# Reading an antibody interface with acyl carrier protein

The starting design is an antibody Fv set against acyl carrier protein, a small, acidic carrier of growing fatty acid chains. Nothing here has been measured: structures and binding effects alike come from computer prediction.

Target sequence: MTKEEVFNKIADMVADQFSIDRDTIKGDLNFQNDLDADSIDFVEFVLSLESTFGTDISDEDAENIKTIDEAVDYVMSNADNK

Starting design: VH: DVQLQESGPGLVKPSQSLSLTCSVTGYSISSGHGWNWIRQFPGNKLEWMGYIASSGDTDYNPSLKNRVSITRDTSKNQFFLKLNSVTAEDTARYYCTRGPSRFDYWGQGTLVTVSA VL: DIVMTQSQKFMSTSVGDRVSITCKASQNIKILLAWYQQKPGQSPKLLIYSISRRHTGVPDRFTGSGSGTDFTLTINNMKSEDLADYFCQQYLGLLRTFGAGTKLELK

Predicted structure:
Amino acid sequence: MTKEEVFNKIADMVADQFSIDRDTIKGDLNFQNDLDADSIDFVEFVLSLESTFGTDISDEDAENIKTIDEAVDYVMSNADNK
Amino acid sequence: DVQLQESGPGLVKPSQSLSLTCSVTGYSISSGHGWNWIRQFPGNKLEWMGYIASSGDTDYNPSLKNRVSITRDTSKNQFFLKLNSVTAEDTARYYCTRGPSRFDYWGQGTLVTVSA
Amino acid sequence: DIVMTQSQKFMSTSVGDRVSITCKASQNIKILLAWYQQKPGQSPKLLIYSISRRHTGVPDRFTGSGSGTDFTLTINNMKSEDLADYFCQQYLGLLRTFGAGTKLELK
């Protein structure tokens, strides 16, 4: 998958799980600061990323994923089968 | 408020294609979420058939063996189910739903009977 | 495929009772478990997601519990309007699957 395809997939997931208009989603969207989401919401999202892209995301790596661009970069570096 | 409504023929002959429409009000199907088809068989068993994302990307239940396709018309805010080569075992109540993972809005469902 | 098993198809109960409906997954599904209520002639309604989080508008007498593979929906102080079919659903896998349902009936 290209970086653009991964971005679009992750942005779709964010729009669904956090009820945000897809057209407003940009790569610098911050999961903690720009969403009204708690830690359980974020865990659910990380698990969805793992399932969607066929990768494991350690608790340590998940803590370092703060924006959509960072999630995209993680997927591009660690998952390549979608 | 978000509402989904299924429509289409209630009777389909074996070997033909089943075609259904979901009309959505209160939310644009291109703005977010996943838009699904789920069917409920006699005896209450529920089966997820597939979905179309707000981007237009699709994902399908592999057990439907490529018989299923889901498409959309964003200008009408509608998405569609096509199920090919139907048999009596495809007789079910067909629902359209919002959410690619868990389903927070459901249409009322439409009964489709496959009979000669 | 992840198989969701609801071992009881029917459960008899009375108004005011505490009722527990069980669901077992064929593999660890983490927290990605939802429950739905379906009243006769109606569409399913989302009750619970993430094992224990109530969907908006769901009364607090509905609680979810469990972990990994074993899950329970509990109705405290059962009311007549709670007579329905109840389904569990997993959403860890790309293929979403449901339990076969449990029907609550009056004694």
């Amino acid at each position: 998958m290209t970086k653009e395809e991964v971005f679009n997939k992750i942005a779709d997931m964010v729009a669904d799980q956090f009820s945000i208009d897809r057209d407003t989603i940009k790569g610098d969207l911050n999961f903690q600061n720009d969403l009204d989401a708690d830690s359980i919401d974020f865990v659910e999202f990380v698990l969805s990323l793992e399932s969607t892209f066929g990768t494991d995301i350690s608790d340590e790596d998940a803590e370092n994923i703060k924006t959509i661009d960072e999630a995209v970069d993680y997927v591009m570096s660690n998952a390549d089968n979608k | 408020d978000v509402q989904l409504q299924e429509s289409g023929p209630g009777l389909v002959k074996p070997s033909q294609s089943l075609s259904l429409t979901c009309s959505v009000t209160g939310y644009s199907i291109s703005s977010g979420h996943g838009w699904n088809w789920i069917r409920q068989f006699p005896g209450n068993k529920l089966e997820w058939m597939g979905y179309i994302a707000s981007s237009g990307d699709t994902d399908y239940n592999p057990s439907l063996k490529n018989r299923v396709s889901i498409t959309r018309d964003t200008s009408k805010n509608q998405f569609f189910l096509k199920l090919n080569s139907v048999t009596a075992e495809d007789t079910a109540r067909y629902y359209c739903t919002r959410g690619p993972s868990r389903f927070d809005y459901w249409g009322q469902g439409t009964l489709v009977t496959v009979s000669a | 495929d992840i198989v969701m098993t609801q071992s009881q198809k029917f459960m008899s109960t009375s108004v005011g009772d505490r009722v527990s409906i069980t669901c077992k997954a064929s593999q660890n599904i983490k927290i990605l478990l939802a429950w739905y209520q379906q009243k006769p002639g109606q569409s399913p309604k989302l009750l619970i997601y993430s094992i224990s989080r109530r969907h908006t508008g769901v009364p607090d007498r509905f609680t979810g519990s469990g972990s990994g593979t074993d899950f329970t929906l509990t109705i405290n102080n059962m009311k007549s309007e709670d007579l329905a079919d109840y389904f569990c659903q997993q959403y860890l896998g790309l293929l979403r699957t449901f339990g076969a349902g449990t029907k609550l009936e009056l004694k």

Numbering runs sequentially along each chain, without a standard antibody scheme. Binder residues are marked VH or VL, and unmarked residues belong to the target.

The Fv spans two patches. On one, VH His33 hydrogen-bonds to Asp16, VH Pro100 rests against it, and VH Ser54 and VH Ser55 bond to Asp12. The backbone of VH Ser31 pairs with that of Arg22.

On the other, the helical residue Glu44 forms a salt bridge with VH Arg102 and hydrogen bonds with VL Ser50 and VL Tyr91. Nearby, VL Lys30, VL Ile31 and VL Leu32 lie along the helix, and VL Arg53 pairs with Asp38 and Asp41.

Each mutant is built on the best design so far, called the template, and compared with it.

## 1. VL position 32

We change VL leucine 32 to phenylalanine. The leucine packs against Glu44 and Leu47. Is this mutant predicted to bind more tightly or more loosely than the template?

Far more loosely, and it has no reliable pose. Both side chains are hydrophobic, so shape is the likely problem: a rigid ring may not fit where a branched chain does.

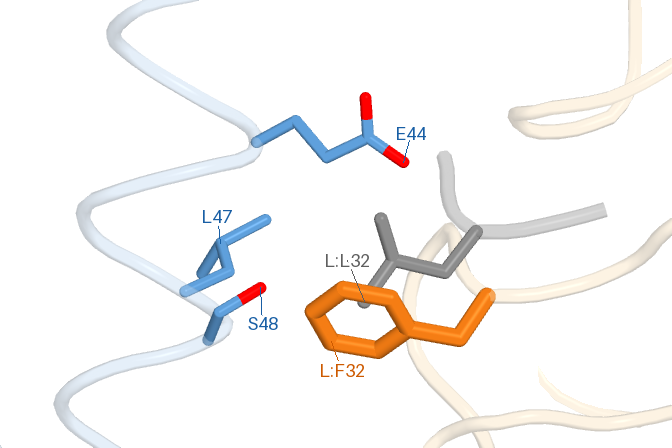
VL leucine 32 to phenylalanine beside Glu44, Leu47 and Ser48, with the old side chain gray, the new one orange and target residues blue. Dashes in these pictures mark polar contacts in a single prediction; the text goes by what most predictions agree on, which may be fewer bonds.

## 2. VL position 31

Next door, we change VL isoleucine 31, which leans on Glu44, to phenylalanine. Would predicted binding be unaffected?

Yes, essentially, so the template stays. The ring spreads over Ile40, Val43, Glu44 and Leu47. Across the interface, VH His33 moves from Asp16 to Ser19, VH Ser54 gains a bond to Asp16, and VH Ser31 loses its backbone bond. The gains and losses may cancel.

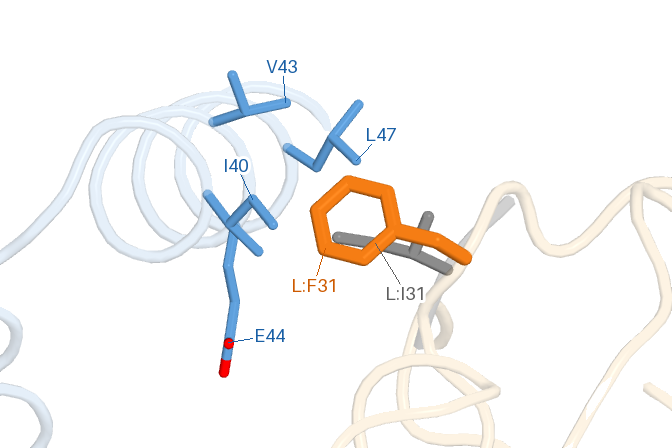
VL isoleucine 31 to phenylalanine near Ile40, Val43, Glu44 and Leu47.

## 3. VH 102 with VL 50 and 91

Take VH arginine 102 to isoleucine, VL serine 50 to alanine and VL tyrosine 91 to arginine. All three original side chains engage Glu44. Does predicted binding increase, decrease or stay unchanged?

It decreases sharply, with no dependable pose. Isoleucine and alanine cannot offer side-chain hydrogen bonds to a carboxylate, and the new arginine apparently fails to compensate. We cannot apportion the loss.

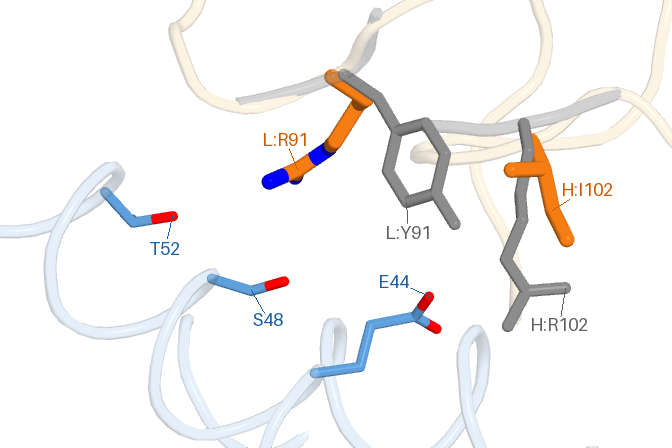
VL tyrosine 91 to arginine and VH arginine 102 to isoleucine, overlaid on the template's pose near Glu44, Ser48 and Thr52.

## 4. VH positions 55 and 102

We pair VH serine 55 to tyrosine with VH arginine 102 to lysine. The serine bonds to Asp12 and the arginine to Glu44. Should we expect a tighter or a looser binder?

The prediction is looser, with an uncertain pose. Lysine keeps the charge but lacks arginine's flat, many-pronged bonding group, while tyrosine is much bulkier than serine. Either could be responsible.

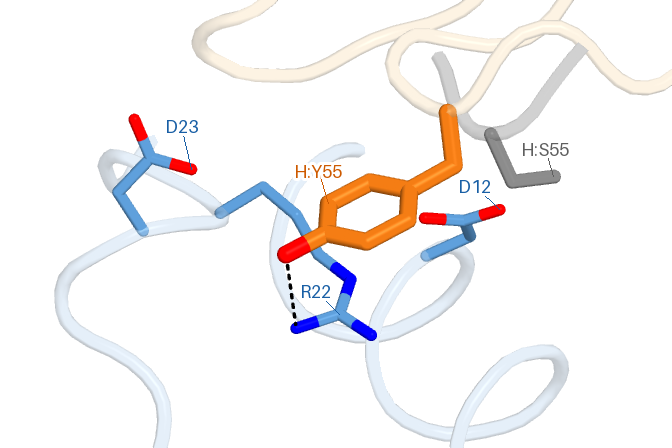
VH serine 55 to tyrosine near Asp12, Arg22 and Asp23.

## 5. VH 102 with VL 32 and 92

Now come VH arginine 102 to asparagine, VL leucine 32 to tyrosine and VL leucine 92 to isoleucine. These positions supply, respectively, the Glu44 salt bridge, packing on Glu44 and Leu47, and a backbone bond to Ser51. Is modelled binding left as it was?

No, it drops steeply, and the Fv cannot be placed with confidence. Losing the charge and putting a ring at VL 32 are both plausible causes.

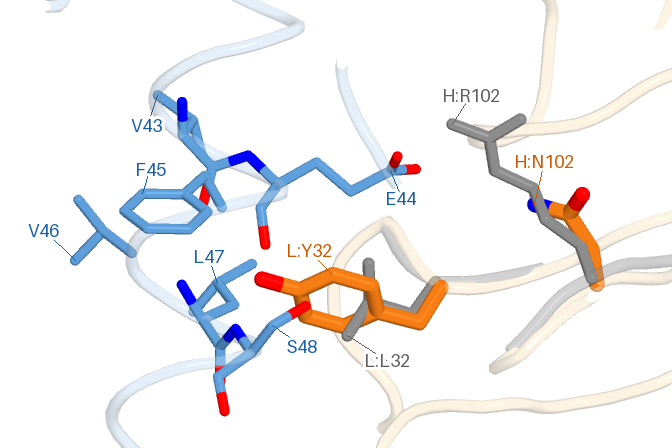
VL leucine 32 to tyrosine and VH arginine 102 to asparagine, laid onto the template's pose along the stretch from Val43 to Ser48.

## 6. VL position 32

Consider VL leucine 32 to aspartate, again at the contact with Glu44 and Leu47. Would you class predicted binding as increased, decreased or unchanged?

Greatly decreased, with no settled pose. Aspartate probably repels Glu44 and offers Leu47 little nonpolar surface. Together with the phenylalanine result, this suggests that both shape and hydrophobicity matter here.

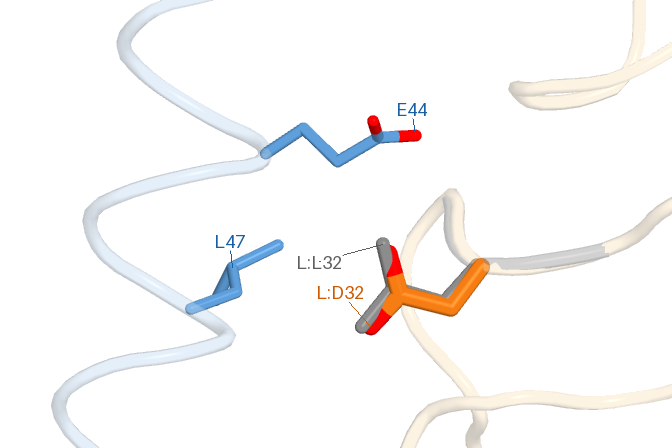
VL leucine 32 to aspartate, overlaid on the template's pose beside Glu44 and Leu47.

## 7. VH position 32

We change VH glycine 32, which only grazes Ala15 and Arg22, to aspartate. Is the computed binding tighter or looser?

Neither, so we keep the template. The aspartate packs against Ser19, VH His33 switches from Asp16 to Ser19, and VH Ser54 bonds to Asp16. The VH Ser31 backbone bond is lost. There seems to be room for a side chain, though this one brings no net gain.

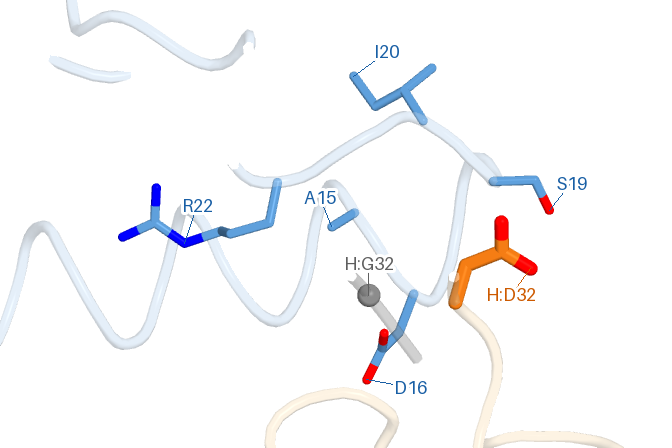
VH glycine 32 to aspartate near Ala15, Asp16, Ser19 and Arg22.

## 8. VH 100 with VL 53

Try VH proline 100 to tyrosine with VL arginine 53 to tyrosine. The proline rests on Asp16, while the arginine bridges to Asp38 and Asp41 and touches Ile40. Is it true that predicted binding would be unaffected?

Yes, near enough, and the template stands. VH Tyr100 packs on Met13 and Asp16 and adds a backbone bond to Asp16. VL Tyr53 gives up the salt bridges but stays on Ile40, joined by VL Ile31. A gain at one site may be masking a loss at the other.

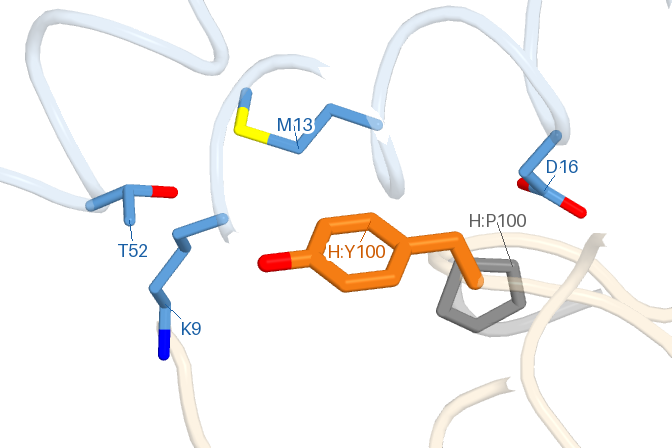
VH proline 100 to tyrosine near Lys9, Met13, Asp16 and Thr52.

## 9. VH 32 with VL 93

The substitutions are VH glycine 32 to proline and VL glycine 93 to arginine. The first glycine brushes Ala15 and Arg22, the second Ser51. Does predicted binding go up, go down or hold?

It goes far down, leaving no trustworthy pose. Such faint contacts do not explain it. Glycine permits unusual backbone angles, so either replacement, especially the rigid proline, might distort its loop.

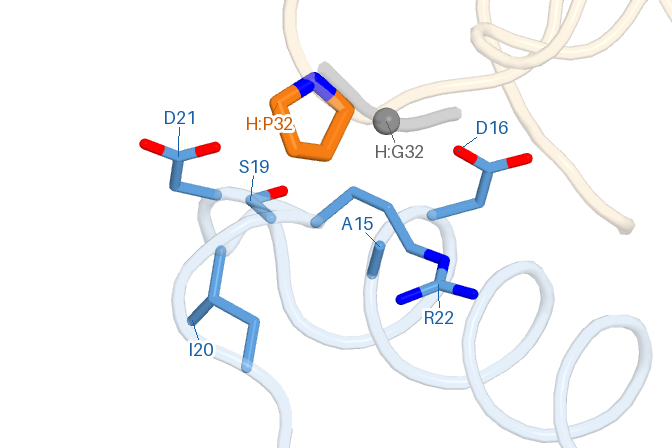
VH glycine 32 to proline near Ala15, Asp16, Ser19 and Arg22.

## 10. VH positions 30, 54 and 55

In VH, we change serine 30 to alanine, serine 54 to alanine and serine 55 to aspartate. The first skims Arg22, and the other two bond to Asp12. Is this a tighter or a looser binder in the prediction?

Much looser, and its pose is unresolved. The hydroxyls facing Asp12 are gone, and a new negative charge joins VH Asp57, already close to that residue. Repulsion is a reasonable but untested explanation.

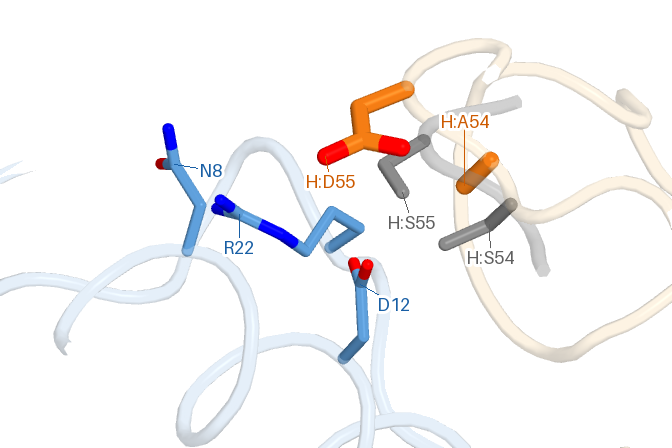
VH serine 55 to aspartate and VH serine 54 to alanine near Asn8, Asp12 and Arg22.

## 11. VL position 93

We change VL glycine 93, in slight contact with Ser51, to glutamate. Would that leave modelled binding alone?

Yes, and the template is unchanged. The glutamate likewise scarcely reaches Ser51, so its charge probably stays clear of the interface. Glycine is evidently dispensable here, which shifts suspicion in mutant 9 toward the proline without clearing the arginine.

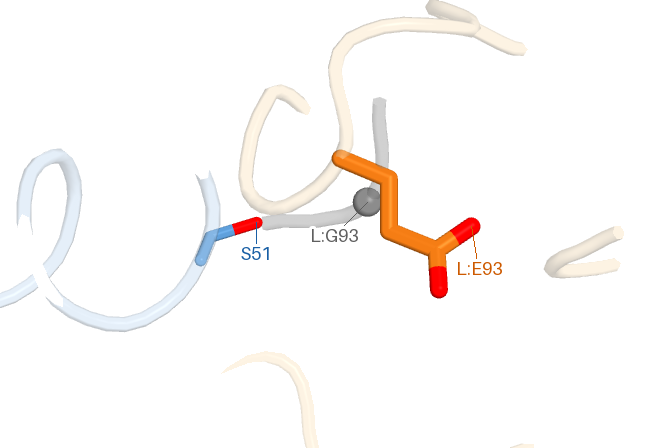
VL glycine 93 to glutamate beside Ser51.

## 12. VH position 32

Take VH glycine 32 to alanine, at the light contact with Ala15 and Arg22. Is predicted binding increased, decreased or unchanged?

Increased, and this mutant becomes the template. The alanine packs on Ser19. VH His33 bonds to Ser19 and trades its earlier Asp16 contacts for a backbone hydrogen bond, while VH Ser54 switches from Asp12 to Asp16.

Aspartate also reached Ser19, so that contact alone is not the explanation. A methyl group may fill space and steady the loop without adding charge, and this time the VH Ser31 bond to Arg22 survives.

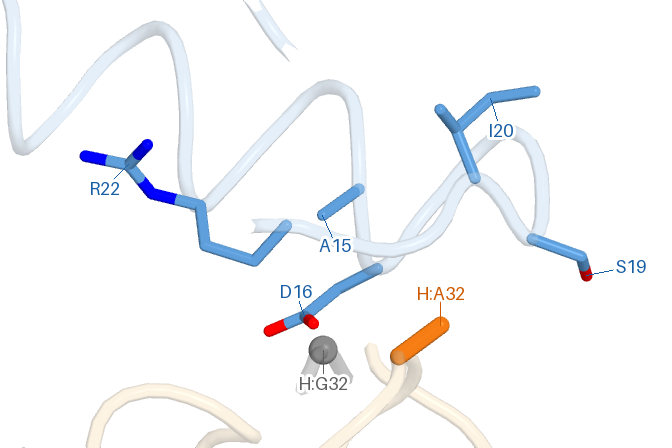
VH glycine 32 to alanine near Ala15, Asp16, Ser19 and Arg22.

## 13. VH positions 32 and 100

On the new template, we combine VH alanine 32 to isoleucine with VH proline 100 to tryptophan. These residues pack on Ser19 and Asp16, respectively. Do we predict tighter or looser binding?

Far looser, with no convincing pose. Enlarging both may overcrowd this patch. Aspartate and tyrosine were tolerated at these positions, so the limit may lie in branching, in still greater bulk or in the combination.

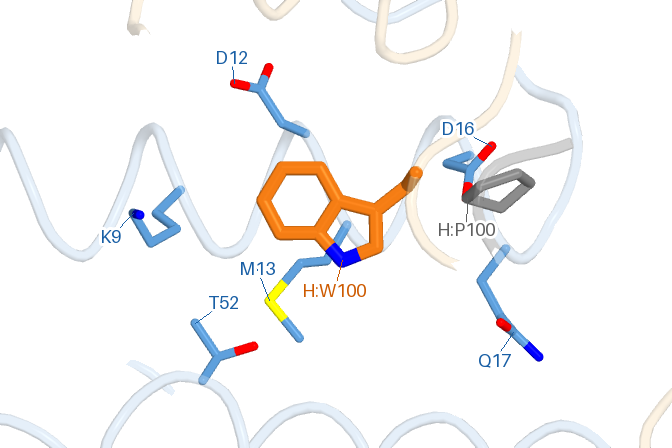
VH proline 100 to tryptophan near Asp12, Met13, Asp16 and Gln17.

## 14. VL position 31

We change VL isoleucine 31, now against Val43 and Glu44, to leucine. Is computed binding unaffected?

Yes, essentially, so the isoleucine stays. Leucine packs on Glu44 and Leu47, while VH Ala32 picks up Ala15 and VH Ser54 loses its Asp16 bond. As with phenylalanine, this position seems content with different hydrophobic shapes.

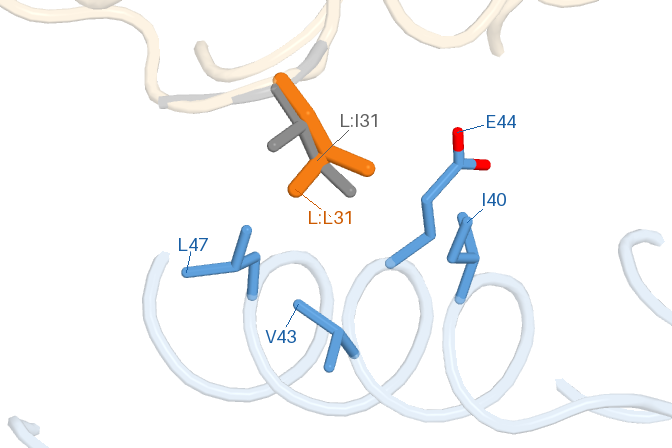
VL isoleucine 31 to leucine near Ile40, Val43, Glu44 and Leu47.

## 15. VL positions 32 and 50

Here we have VL leucine 32 to tyrosine and VL serine 50 to leucine. The original leucine covers Glu44 and Leu47, and the serine bonds to Glu44. Does predicted binding rise, fall or stay level?

It falls a long way, and no firm pose emerges. The ring may crowd the helix just as Glu44 loses a hydroxyl partner, but the two effects cannot be separated.

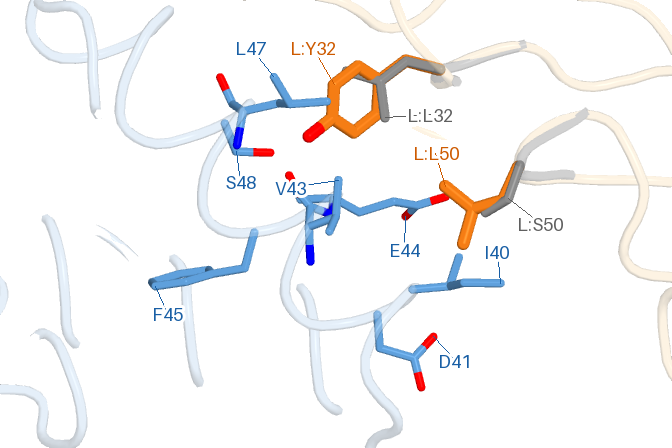
VL leucine 32 to tyrosine and VL serine 50 to leucine, laid onto the template's pose near Asp41, Glu44 and Leu47.

## 16. VH 27 and 55 with VL 32

We make VH tyrosine 27 to proline, VH serine 55 to aspartate and VL leucine 32 to phenylalanine. The tyrosine grazes Ser19, the serine now only brushes Asp12, and the leucine packs on Glu44 and Leu47. Is the expected binding tighter or looser?

Much looser, without a credible pose. The phenylalanine alone caused a large drop in the starting design and could account for this one, so we learn little about the VH substitutions.

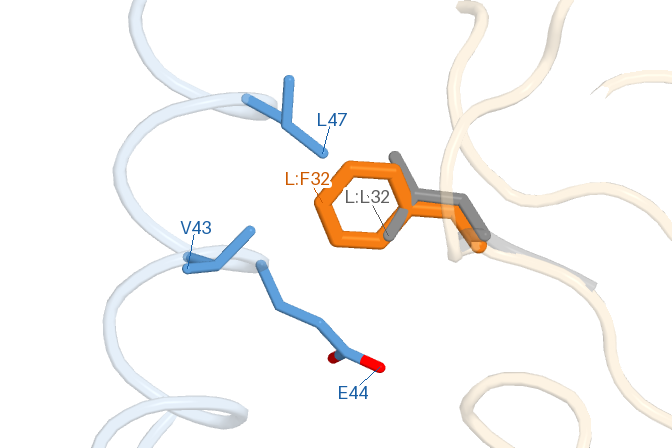
VL leucine 32 to phenylalanine, overlaid on the template's pose near Val43, Glu44 and Leu47.

## 17. VH 100 and 101 with VL 51

Consider VH proline 100 to glutamine, VH serine 101 to asparagine and VL isoleucine 51 to alanine. Only the proline has a steady target contact, with Asp16. Would predicted binding stay the same?

No, it rises, and all three substitutions enter the template. VH Gln100 packs on Asp16 and forms a backbone hydrogen bond to it. VH Asn101 just reaches Asp16 and Ser48, and VL Ala51 makes no steady contact.

VH His33 exchanges its backbone bond for its original Asp16 contacts, VH Ala32 shifts from Ser19 to Ala15, and VH Ser54 releases Asp16. Replacing proline frees a backbone NH, which may help, although tyrosine also made a backbone bond here without a net gain. No single substitution can claim the credit.

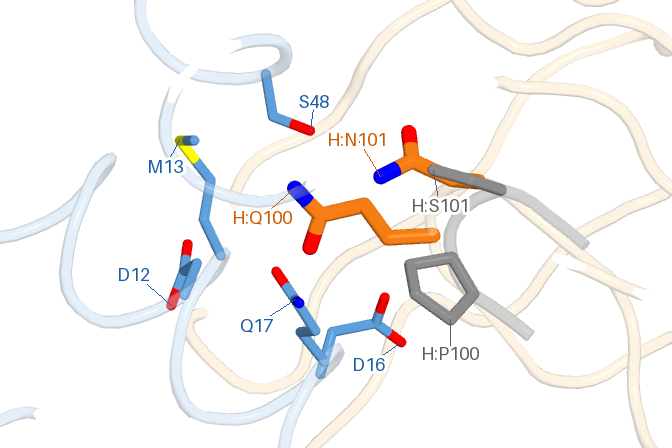
VH proline 100 to glutamine and VH serine 101 to asparagine near Met13, Asp16, Gln17 and Ser48.

## 18. VH positions 34 and 54

We change VH glycine 34 to alanine and VH serine 54 to isoleucine. The glycine grazes Asp16, and the serine now lies lightly against Asp12 and Arg22. Is predicted binding increased, decreased or unchanged?

Increased, and both are carried forward. VH Ile54 packs against Arg22, probably along the nonpolar part of its side chain. VH Ala34 remains marginal to Asp16 but might stiffen its loop. Neither was tried alone.

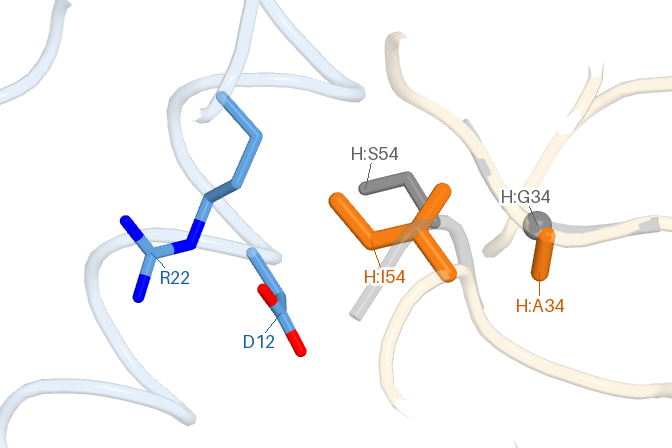
VH serine 54 to isoleucine and VH glycine 34 to alanine, with Asp12 and Arg22.

## What this target wants

The best design is mutant 18, which has a confidently modelled interface and is predicted to bind far better than the start. It carries VH Ala32, Ala34, Ile54, Gln100 and Asn101, together with VL Ala51.

Final design: VH: DVQLQESGPGLVKPSQSLSLTCSVTGYSISSAHAWNWIRQFPGNKLEWMGYIAISGDTDYNPSLKNRVSITRDTSKNQFFLKLNSVTAEDTARYYCTRGQNRFDYWGQGTLVTVSA VL: DIVMTQSQKFMSTSVGDRVSITCKASQNIKILLAWYQQKPGQSPKLLIYSASRRHTGVPDRFTGSGSGTDFTLTINNMKSEDLADYFCQQYLGLLRTFGAGTKLELK

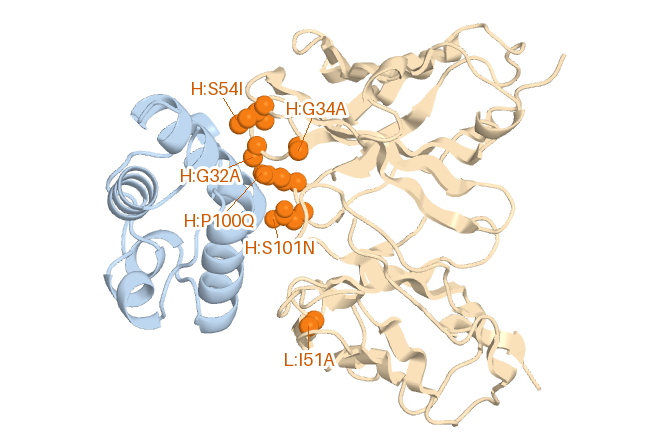
The whole final complex, with the target pale blue, the binder pale orange and side chains that differ from the start as orange spheres.

The predictions favor preserving the partners of Glu44: positive VH Arg102 and the hydroxyls of VL Ser50 and VL Tyr91. Every mutant that altered them lost ground, though always with other substitutions present. The evidence is more direct for keeping VL Leu32 against Glu44 and Leu47. VL 31 accepts several hydrophobic side chains, and VL Arg53 suits Asp38 and Asp41 but may be replaceable.

The predicted gains come mainly around the patch from Ala15 to Arg22. They favor a small, neutral side chain at VH 32, beside the retained VH His33 bonds to Asp16 and Ser19 and the VH Ser31 backbone bond to Arg22. In combination with other substitutions, they also favor glutamine at VH 100 against Asp16 and a hydrophobic side chain at VH 54 against Arg22.

They argue against a ring or an acid at VL 32. Less certainly, they also argue against an acid at VH 55 near Asp12, proline at VH 32, and bulky side chains at VH 32 and VH 100 together.